# Study Guide: A Nanobody Against the Acetyltransferase SACOL2570

The target is SACOL2570, a putative bacterial acetyltransferase; the sequence shown may be only one domain of it.

Target sequence: MATINHMEDPEKRAGMIFQPIHIEKNVWLGANVTVLPGVTIGEGSIIAAGAVVTKDVPANMVAAGVPAKVIRKVKKDTEKGEI

The binder is a nanobody, a single antibody domain that makes contact mainly through three loops, CDR1, CDR2 and CDR3. Its residues are numbered straight along the chain, not by an antibody scheme.

Starting binder sequence: QVQLQESGGGLVQAGGSLRLSCAASGTLGSDNIMGWYRQAPGKEREFVAAITDDGGTNYADSVKGRFTISRDNAKNTVYLQMNSLKPEDTAVYYCAVDDLDVRRGILYEYWGQGTQVTVSS

Computed backbone of the complex, before any changes:
Amino acid sequence: MATINHMEDPEKRAGMIFQPIHIEKNVWLGANVTVLPGVTIGEGSIIAAGAVVTKDVPANMVAAGVPAKVIRKVKKDTEKGEI
Amino acid sequence: QVQLQESGGGLVQAGGSLRLSCAASGTLGSDNIMGWYRQAPGKEREFVAAITDDGGTNYADSVKGRFTISRDNAKNTVYLQMNSLKPEDTAVYYCAVDDLDVRRGILYEYWGQGTQVTVSS
């Protein structure tokens, strides 16, 4: 016979770990990106398809891979002109 | 719109080498990421390597030191040099491109059809 109240004890013993995910404005996520709890992805960043983001990504960065790594800065509009 | 065509797969003995190529047709923006992914039978597709237009790279831990990603921007072609191949590298290898269209605010994602790599022991 399973103990009724003790079936919830493993959850209480492990504690509830609440670490929200923050994805700032203008972040571009590729398909099947995974973001771990507690991670912030900074404004304007691009995360390539299939990446697993385990650490914060600063604003305006390109990250890829598993674990995701910042591999360059997002290019600014100064080189592309307008429209 | 953009189409990807992989080539260079095949059967190779353990310890051998292969070079995969993936040519992208059409026009890519200036902020794009080309990558290689693989899927072995019964497993999920996994990341292998990625490269940006200016040469920044990342590799899965399982291939570091054995695989090298590179690209030719004039040909919109990405390569994967695979050395010291192991039976565990057996998979269908897919090319993918993440292409940001800043003007439309859209991240386009393109995938190739895949090329089989088989490494015999």
């Amino acid at each position: 016979m399973a103990t009724i109240n003790h079936m919830e004890d493993p959850e209480k013993r492990a504690g509830m770990i609440f670490q929200p995910i923050h994805i700032e404005k203008n972040v571009w996520l590729g398909a099947n990106v995974t973001v771990l709890p507690g991670v912030t992805i900074g404004e304007g960043s691009i995360i390539a398809a299939g990446a697993v983001v385990t650490k914060d990504v600063p604003a305006n960065m390109v990250a890829a891979g598993v674990p995701a790594k910042v591999i360059r800065k997002v290019k600014k509009d100064t080189e592309k002109g307008e429209i | 719109q953009v189409q990807l065509q992989e080539s260079g797969g095949g059967l190779v003995q353990a310890g051998g080498s292969l070079r995969l190529s993936c040519a992208a047709s059409g026009t890519l923006g200036s902020d794009n990421i080309m990558g290689w992914y693989r899927q072995a039978p019964g497993k999920e597709r996994e990341f292998v390597a990625a490269i940006t237009d200016d040469g920044g790279t990342n590799y899965a831990d399982s291939v570091k030191g054995r695989f090298t990603i590179s690209r030719d921007n004039a040909k919109n072609t990405v390569y994967l040099q695979m050395n010291s191949l192991k039976p565990e590298d057996t998979a269908v290898y897919y090319c993918a491109v993440d292409d940001l269209d800043v003007r439309r605010g859209i991240l386009y994602e393109y995938w190739g059809q895949g090329t089989q790599v088989t490494v015999s022991s």

The site combines strands and loops. In the starting model, the binder meets a greasy area around the target's Trp28, Ile46, Ala48 and Val62, and a positively charged area around its Arg72, Lys75 and Lys80. Nobody has measured binding here: the structures and the outcomes below all come from a prediction model.

Each step tests one or more mutations on the incumbent, the best design so far. Only a variant predicted to be better replaces it, and then all its mutations carry forward.

Step 1. The mutations are isoleucine 33 to methionine in CDR1 and leucine 107 to methionine in CDR3. Ile33 packs against the target's Ala48 and Val62; Leu107 packs against its Trp28, Leu29 and Ile46. For binding to the target, is the double variant an upgrade or a downgrade? Prediction: a downgrade. The model gives no reliable placement for either methionine. Flexible methionine may fill these greasy spots less well, but the two effects cannot be separated.

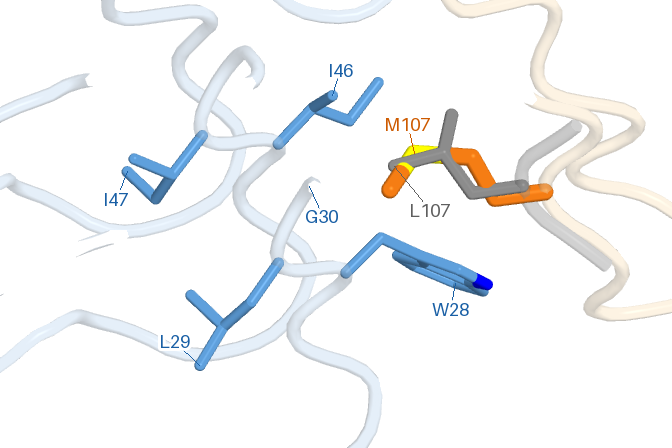
Leucine 107 to methionine, with the old side chain gray, the new one orange and the target's residues, including Trp28, Leu29 and Ile46, blue. Here and below, any dashes link polar atoms that lie close in one sampled model; the text goes by what most predictions agree on, which may be fewer bonds.

Step 2. The mutations are aspartate 31 to tyrosine (CDR1), glycine 56 to alanine (CDR2) and valine 102 to tyrosine (CDR3). Asp31 forms salt bridges with the target's Arg72 and Lys80, and its side chain hydrogen-bonds to the backbone of Lys75. Gly56 lightly touches Ile71, and Val102 lightly touches Lys80. Does the triple variant bind the target less well than the incumbent? Prediction: yes, less well. The new contacts are unresolved. Losing the negative charge at 31 is one plausible cause among three mutations.

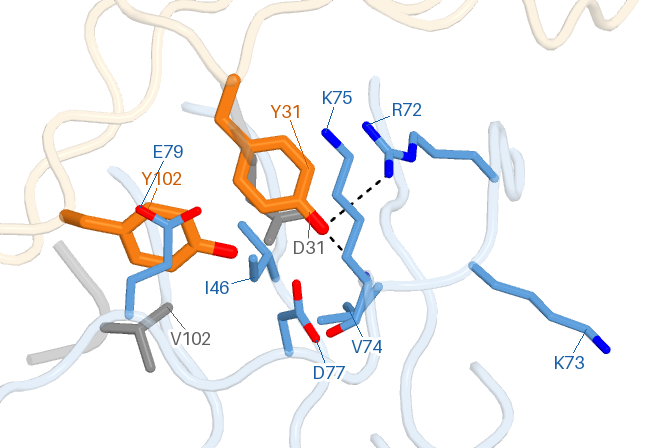
Aspartate 31 to tyrosine and valine 102 to tyrosine, near the target's Arg72, Lys75 and Glu79.

Step 3. The mutation is arginine 103 to phenylalanine, in CDR3. Arg103 has no lasting contact with the target. Would this variant hurt the binder's grip? Prediction: no, binding should hold steady. Phe103 makes no lasting contact either, so the swap probably leaves the interface much as it was.

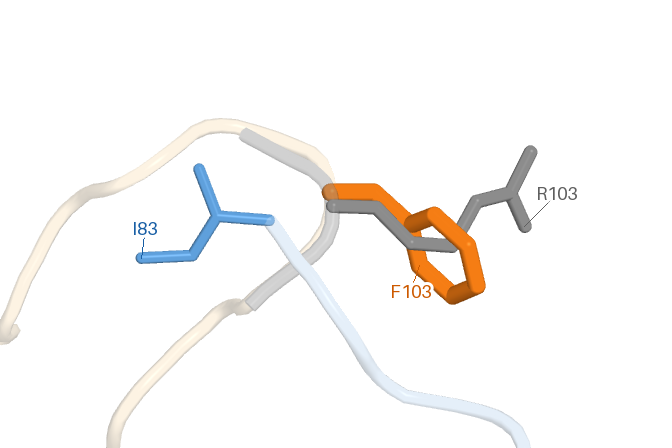
Arginine 103 to phenylalanine, with the target's Ile83.

Step 4. The mutation is aspartate 31 to histidine, at the CDR1 position that pairs with the target's Arg72 and Lys80. Classify the variant as affinity-enhancing, affinity-reducing or neutral toward the target. Prediction: neutral. His31 loses the salt bridges but hydrogen-bonds with Arg72 and the backbone of Lys75, and packs against Val74, Lys75 and Thr78. These polar and packing contacts may make up for the lost charge.

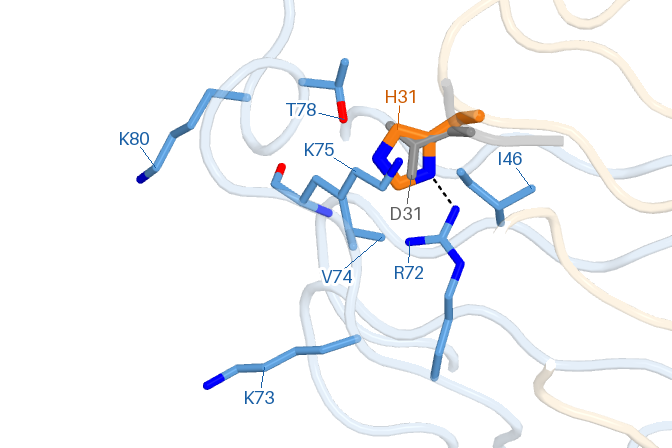
Aspartate 31 to histidine, near the target's Arg72, Val74, Lys75 and Thr78.

Step 5. The mutation is alanine 50 to tryptophan, at the start of CDR2. Ala50 makes only slight contact with the target's Ala64. Evaluate how this mutation affects the binder compared with the incumbent. Prediction: it probably underperforms the incumbent. No trustworthy position emerges for Trp50. The likely problem is size, since tryptophan is far bulkier than alanine.

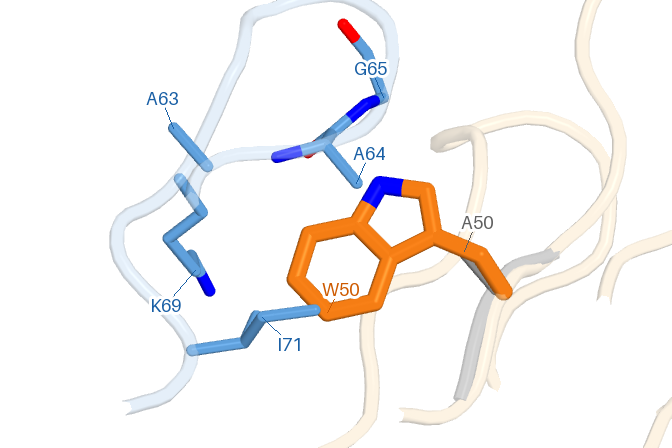
Alanine 50 to tryptophan, laid onto the earlier design's pose, near the target's Ala64, Gly65 and Ile71.

Step 6. The mutations are serine 30 to glutamine and aspartate 31 to tyrosine, neighbors in CDR1. Ser30 grazes the target's Arg72 and Lys75; Asp31 holds the salt bridges to Arg72 and Lys80. True or false: compared with the incumbent, this pair changes binding very little. Prediction: false; binding deteriorates. The model does not settle where either new side chain goes. Tyrosine again removes a negative charge facing positive residues, though glutamine may contribute.

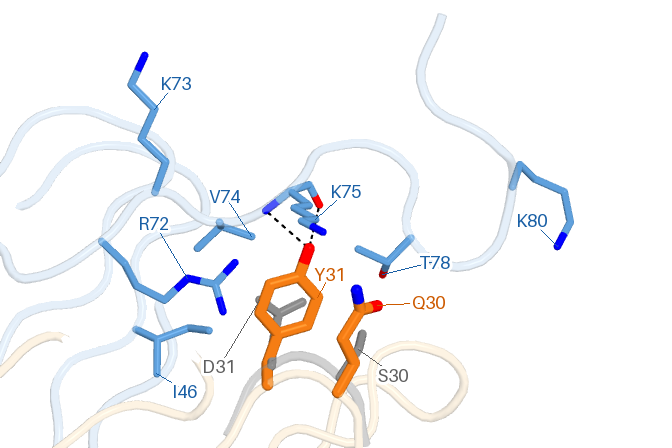
Aspartate 31 to tyrosine and serine 30 to glutamine, near the target's Arg72, Lys75 and Lys80.

Step 7. The mutations are serine 30 to asparagine, aspartate 31 to alanine and isoleucine 33 to valine, all in CDR1. Ser30 has slight contact with the target's Arg72 and Lys75, Asp31 pairs with Arg72 and Lys80, and Ile33 packs against Ala48 and Val62. Is the triple variant an upgrade or a downgrade? Prediction: a downgrade. The new contacts cannot be read with confidence. Alanine and valine are both smaller than what they replace, so lost contact is a reasonable guess, but no single mutation can be blamed.

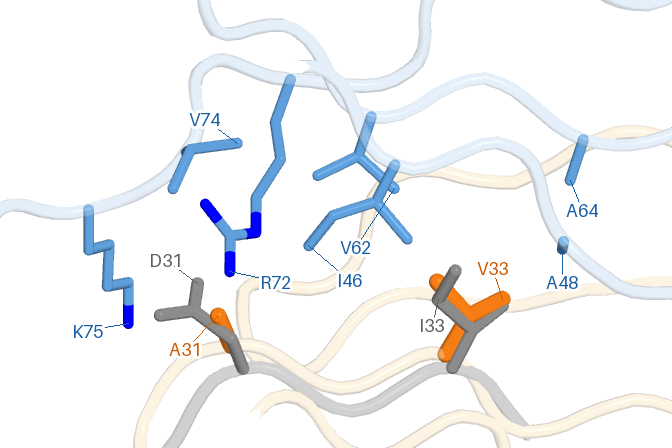
Aspartate 31 to alanine and isoleucine 33 to valine, near the target's Ala48, Val62, Arg72 and Lys75.

Step 8. The mutation is isoleucine 33 to phenylalanine, in CDR1, where Ile33 packs against the target's Ala48 and Val62. Does this variant bind less well than the incumbent? Prediction: yes, less well. Phe33 has no dependable modelled position. Its larger aromatic ring probably fits poorly where isoleucine sits.

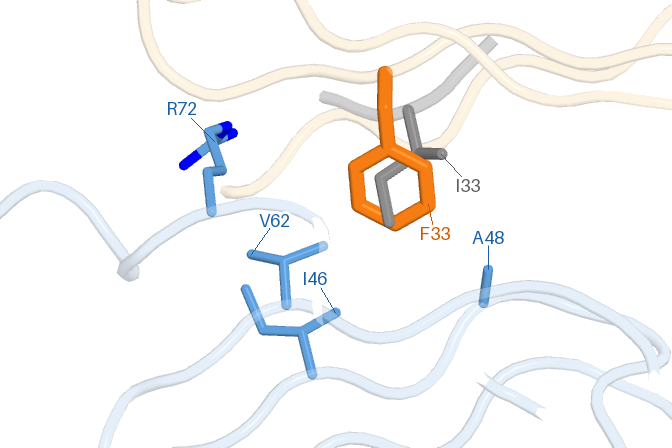
Isoleucine 33 to phenylalanine, near the target's Ala48, Val62 and Arg72.

Step 9. The mutation is glycine 105 to aspartate, in CDR3. Gly105, with no side chain to offer, only skims the target's Trp28. Would this variant hurt the binder's grip? Prediction: no, it would improve it. Asp105 packs against Trp28 and hydrogen-bonds with it, and Asp31 gains a hydrogen bond to the backbone of Lys76. The likely gain is a polar side chain where there was none. Aspartate 105 joins the incumbent.

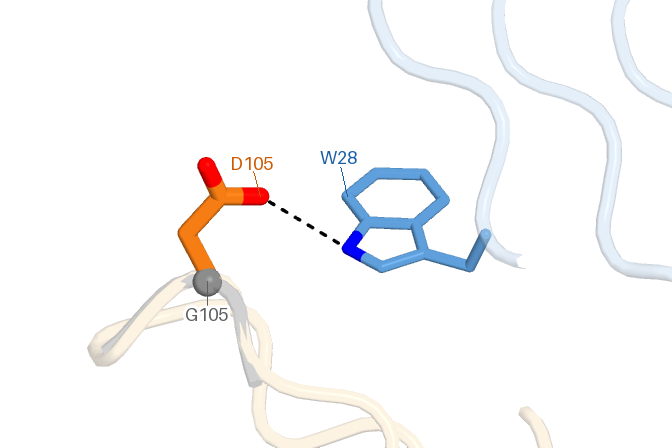
Glycine 105 to aspartate, beside the target's Trp28.

Step 10. The mutations are glycine 56 to asparagine (CDR2), arginine 103 to isoleucine and leucine 107 to tyrosine (both CDR3). Gly56 lightly touches the target's Ile71, Arg103 has no lasting contact, and Leu107 packs against Trp28 and Ile46. Classify the triple variant as affinity-enhancing, affinity-reducing or neutral. Prediction: strongly affinity-reducing. None of the new side chains is placed reliably. Tyrosine's bulk and polar hydroxyl may suit leucine's greasy spot badly, though the mutations are not tested apart.

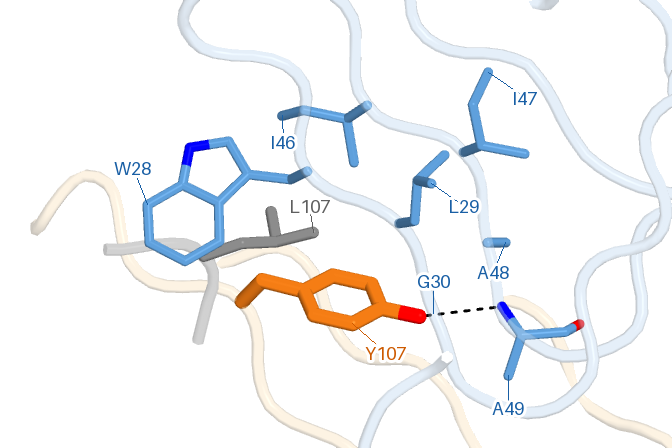
Leucine 107 to tyrosine, near the target's Trp28, Ile46 and Ala48.

Step 11. The mutations are serine 30 to lysine and aspartate 31 to leucine, in CDR1. Ser30 packs against the target's Lys75. Asp31 has a salt bridge with Arg72, hydrogen bonds to the backbone of Lys75 and Lys76, and packing against Ile46, Val74 and Lys75. Evaluate how the pair affects the binder. Prediction: it probably outperforms the incumbent. Lys30 now packs against Glu82, and Leu31 against Ile46, Val62, Arg72, Val74 and Ile83. Opposite charge at 30 and greasy contact at 31 may outweigh the lost polar contacts, but the credit is shared. Both mutations carry forward.

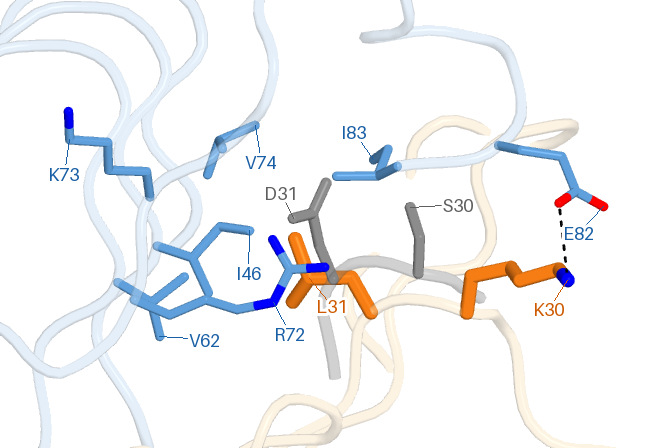
Aspartate 31 to leucine and serine 30 to lysine, near the target's Ile46, Val62, Glu82 and Ile83.

Step 12. The mutations are aspartate 54 to glutamate, threonine 57 to isoleucine (both CDR2) and glutamate 109 to asparagine (CDR3). Asp54 forms a salt bridge with the target's Arg72, Thr57 slightly touches Lys69 and Ile71, and Glu109's side chain hydrogen-bonds to the backbone of Ala31. True or false: this triple variant changes binding very little. Prediction: false; binding improves. Glu54 keeps Arg72 and adds a salt bridge with Lys75, Ile57 touches the same residues as before, and Asn109 keeps only light contact with Ala31 and Ala49. With one contact gained and another lost, the contacts do not show which mutation helps. All three join the incumbent.

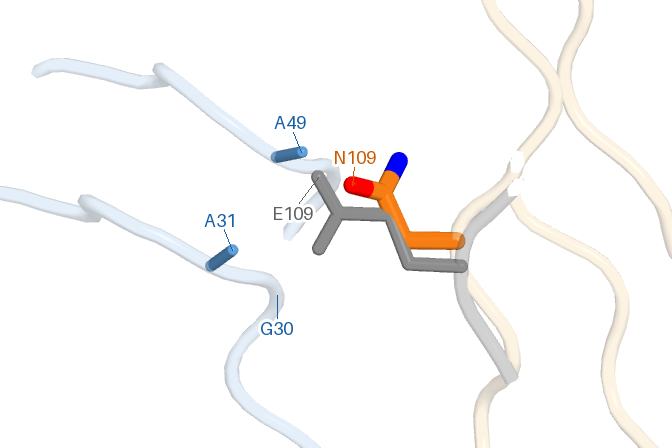
Glutamate 109 to asparagine, near the target's Gly30, Ala31 and Ala49.

Step 13. The mutations are glutamate 54 to aspartate (CDR2) and aspartate 98 to asparagine (CDR3). Glu54 pairs with the target's Arg72 and Lys75; Asp98 packs against Ala48 and its side chain hydrogen-bonds to the backbone of Ala49. Is the double variant an upgrade or a downgrade? Prediction: a downgrade, and a large one. Asp54 keeps only the Arg72 salt bridge, while Asn98 keeps its hydrogen bond and packs against Ala48 and Ala49. These modest changes do not explain so large a drop; the lost charge at 98 may matter.

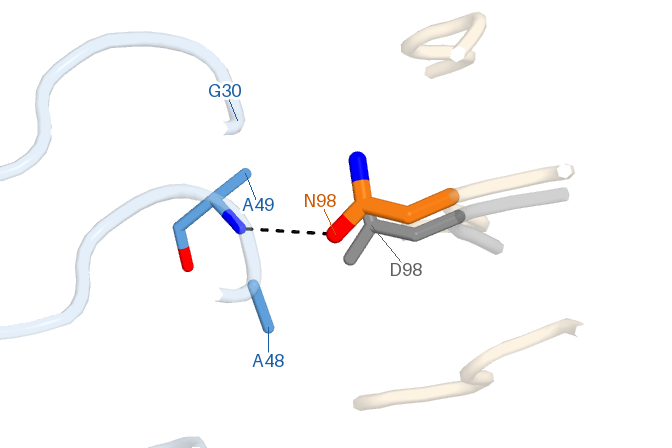
Aspartate 98 to asparagine, near the target's Ala48 and Ala49.

Step 14. The mutations are leucine 31 to valine (CDR1), aspartate 53 to threonine (CDR2) and leucine 107 to valine (CDR3). Leu31 packs against the target's Ile46, Val62, Arg72 and Ile83, Asp53 has a salt bridge with Arg72, and Leu107 packs against Trp28 and Ile46. Does the triple variant bind less well than the incumbent? Prediction: yes, far less well. The new side chains have no reliable placement. Uncharged threonine cannot form Asp53's salt bridge, and the smaller valines may add to the loss.

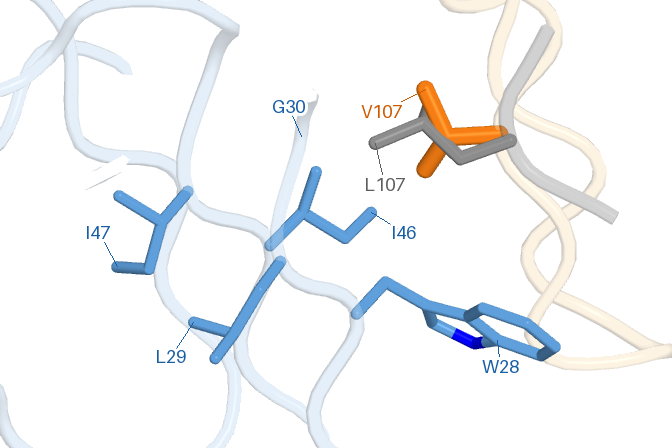
Leucine 107 to valine, laid onto the earlier design's pose, near the target's Trp28, Leu29 and Ile46.

Step 15. The mutations are aspartate 53 to tryptophan (CDR2) and leucine 107 to tryptophan (CDR3). Asp53 pairs with the target's Arg72; Leu107 packs against Trp28 and Ile46. Would the double variant hurt the binder's grip? Prediction: yes, it would weaken binding greatly. Neither tryptophan is placed with confidence. One gives up a charge and both add bulk, but their shares are unknown.

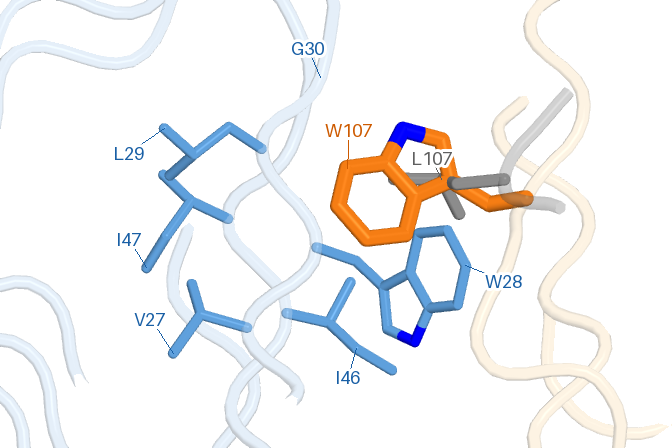
Leucine 107 to tryptophan, laid onto the earlier design's pose, near the target's Trp28, Leu29 and Ile46.

Step 16. The mutation is alanine 50 to glutamate, at the CDR2 position that slightly touches the target's Ala64. Classify the variant as affinity-enhancing, affinity-reducing or neutral. Prediction: strongly affinity-reducing. Glu50's position is unresolved. Like tryptophan, glutamate is larger than alanine, so lack of room is a likely reason.

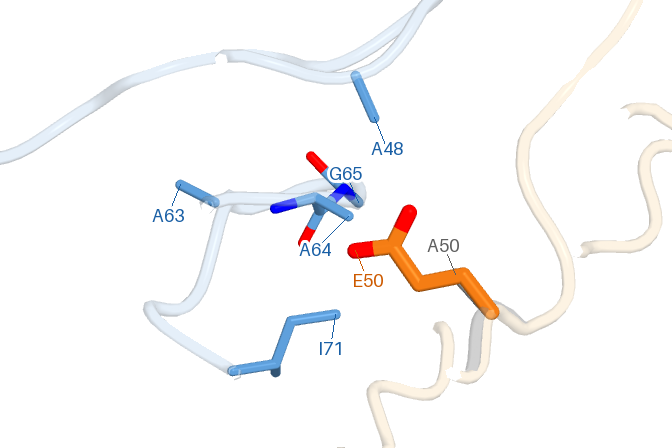
Alanine 50 to glutamate, laid onto the earlier design's pose, near the target's Ala48, Ala64 and Ile71.

Step 17. The mutations are glutamate 54 to phenylalanine, asparagine 58 to aspartate (both CDR2) and leucine 107 to phenylalanine (CDR3). Glu54 pairs with the target's Arg72 and Lys75. Asn58's side chain hydrogen-bonds to the backbone of Ala64 and Pro67, and Leu107 packs against Trp28 and Ile46. Evaluate how the trio affects the binder. Prediction: it probably falls far short of the incumbent. No new contact can be trusted. Phenylalanine 54 cannot form salt bridges, but the other two mutations may be as costly.

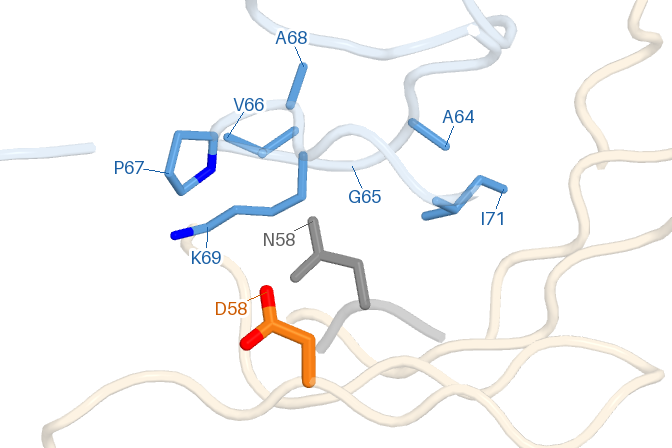
Asparagine 58 to aspartate, near the target's Ala64, Pro67 and Lys69.

Step 18. The mutation is glutamate 54 to aspartate alone, in CDR2, where Glu54 pairs with the target's Arg72 and Lys75. True or false: this mutation changes binding very little. Prediction: true. Asp54 keeps the Arg72 salt bridge and loses the one to Lys75. The retained negative charge is probably what counts. This also makes the aspartate 98 mutation the likelier cause of the drop in step 13.

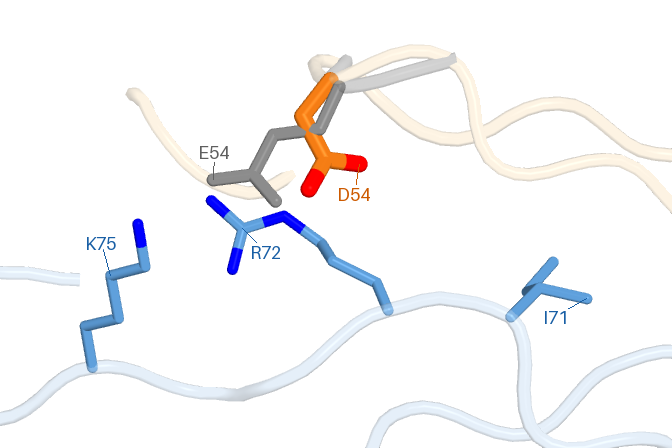
Glutamate 54 to aspartate, near the target's Ile71, Arg72 and Lys75.

The overall best is therefore the incumbent from step 12, carrying lysine 30, leucine 31, glutamate 54, isoleucine 57, aspartate 105 and asparagine 109. It is predicted to bind far better than the starting design, with moderate confidence in its modelled interface.

Final binder sequence: QVQLQESGGGLVQAGGSLRLSCAASGTLGKLNIMGWYRQAPGKEREFVAAITDEGGINYADSVKGRFTISRDNAKNTVYLQMNSLKPEDTAVYYCAVDDLDVRRDILYNYWGQGTQVTVSS

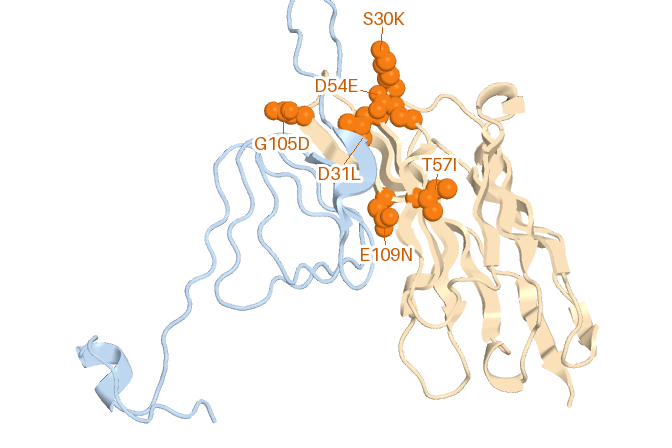
The whole final complex, with the target pale blue, the binder pale orange and the side chains that differ from the start as orange spheres.

What does this target want from a binder? The predictions favor greasy side chains of the right size against its greasy area. Isoleucine suits position 33: phenylalanine loses on its own, while methionine and valine lose only in company. Leucine suits position 107, where all five replacements lose, though never tested alone. Position 50 favors small alanine, and both larger residues tried there lose by themselves.

Facing the target's Arg72 and Lys75, the predictions favor negative charge at 53 and 54. Aspartate and glutamate are about equal at 54; the uncharged replacements at either position lose, but always alongside other mutations. Position 31 is more flexible: aspartate and histidine rank alike, and leucine does better when paired with lysine 30, near the target's Glu82.

In CDR3, aspartate 105 beside the target's Trp28 is the clearest single gain, and aspartate 98 is best kept. Asparagine 58 also looks worth keeping for its hydrogen bonds, though its replacement is never isolated. Above all, the predictions advise against bulk at position 50 and against giving up the negative charges that face Arg72 without new contacts to replace them.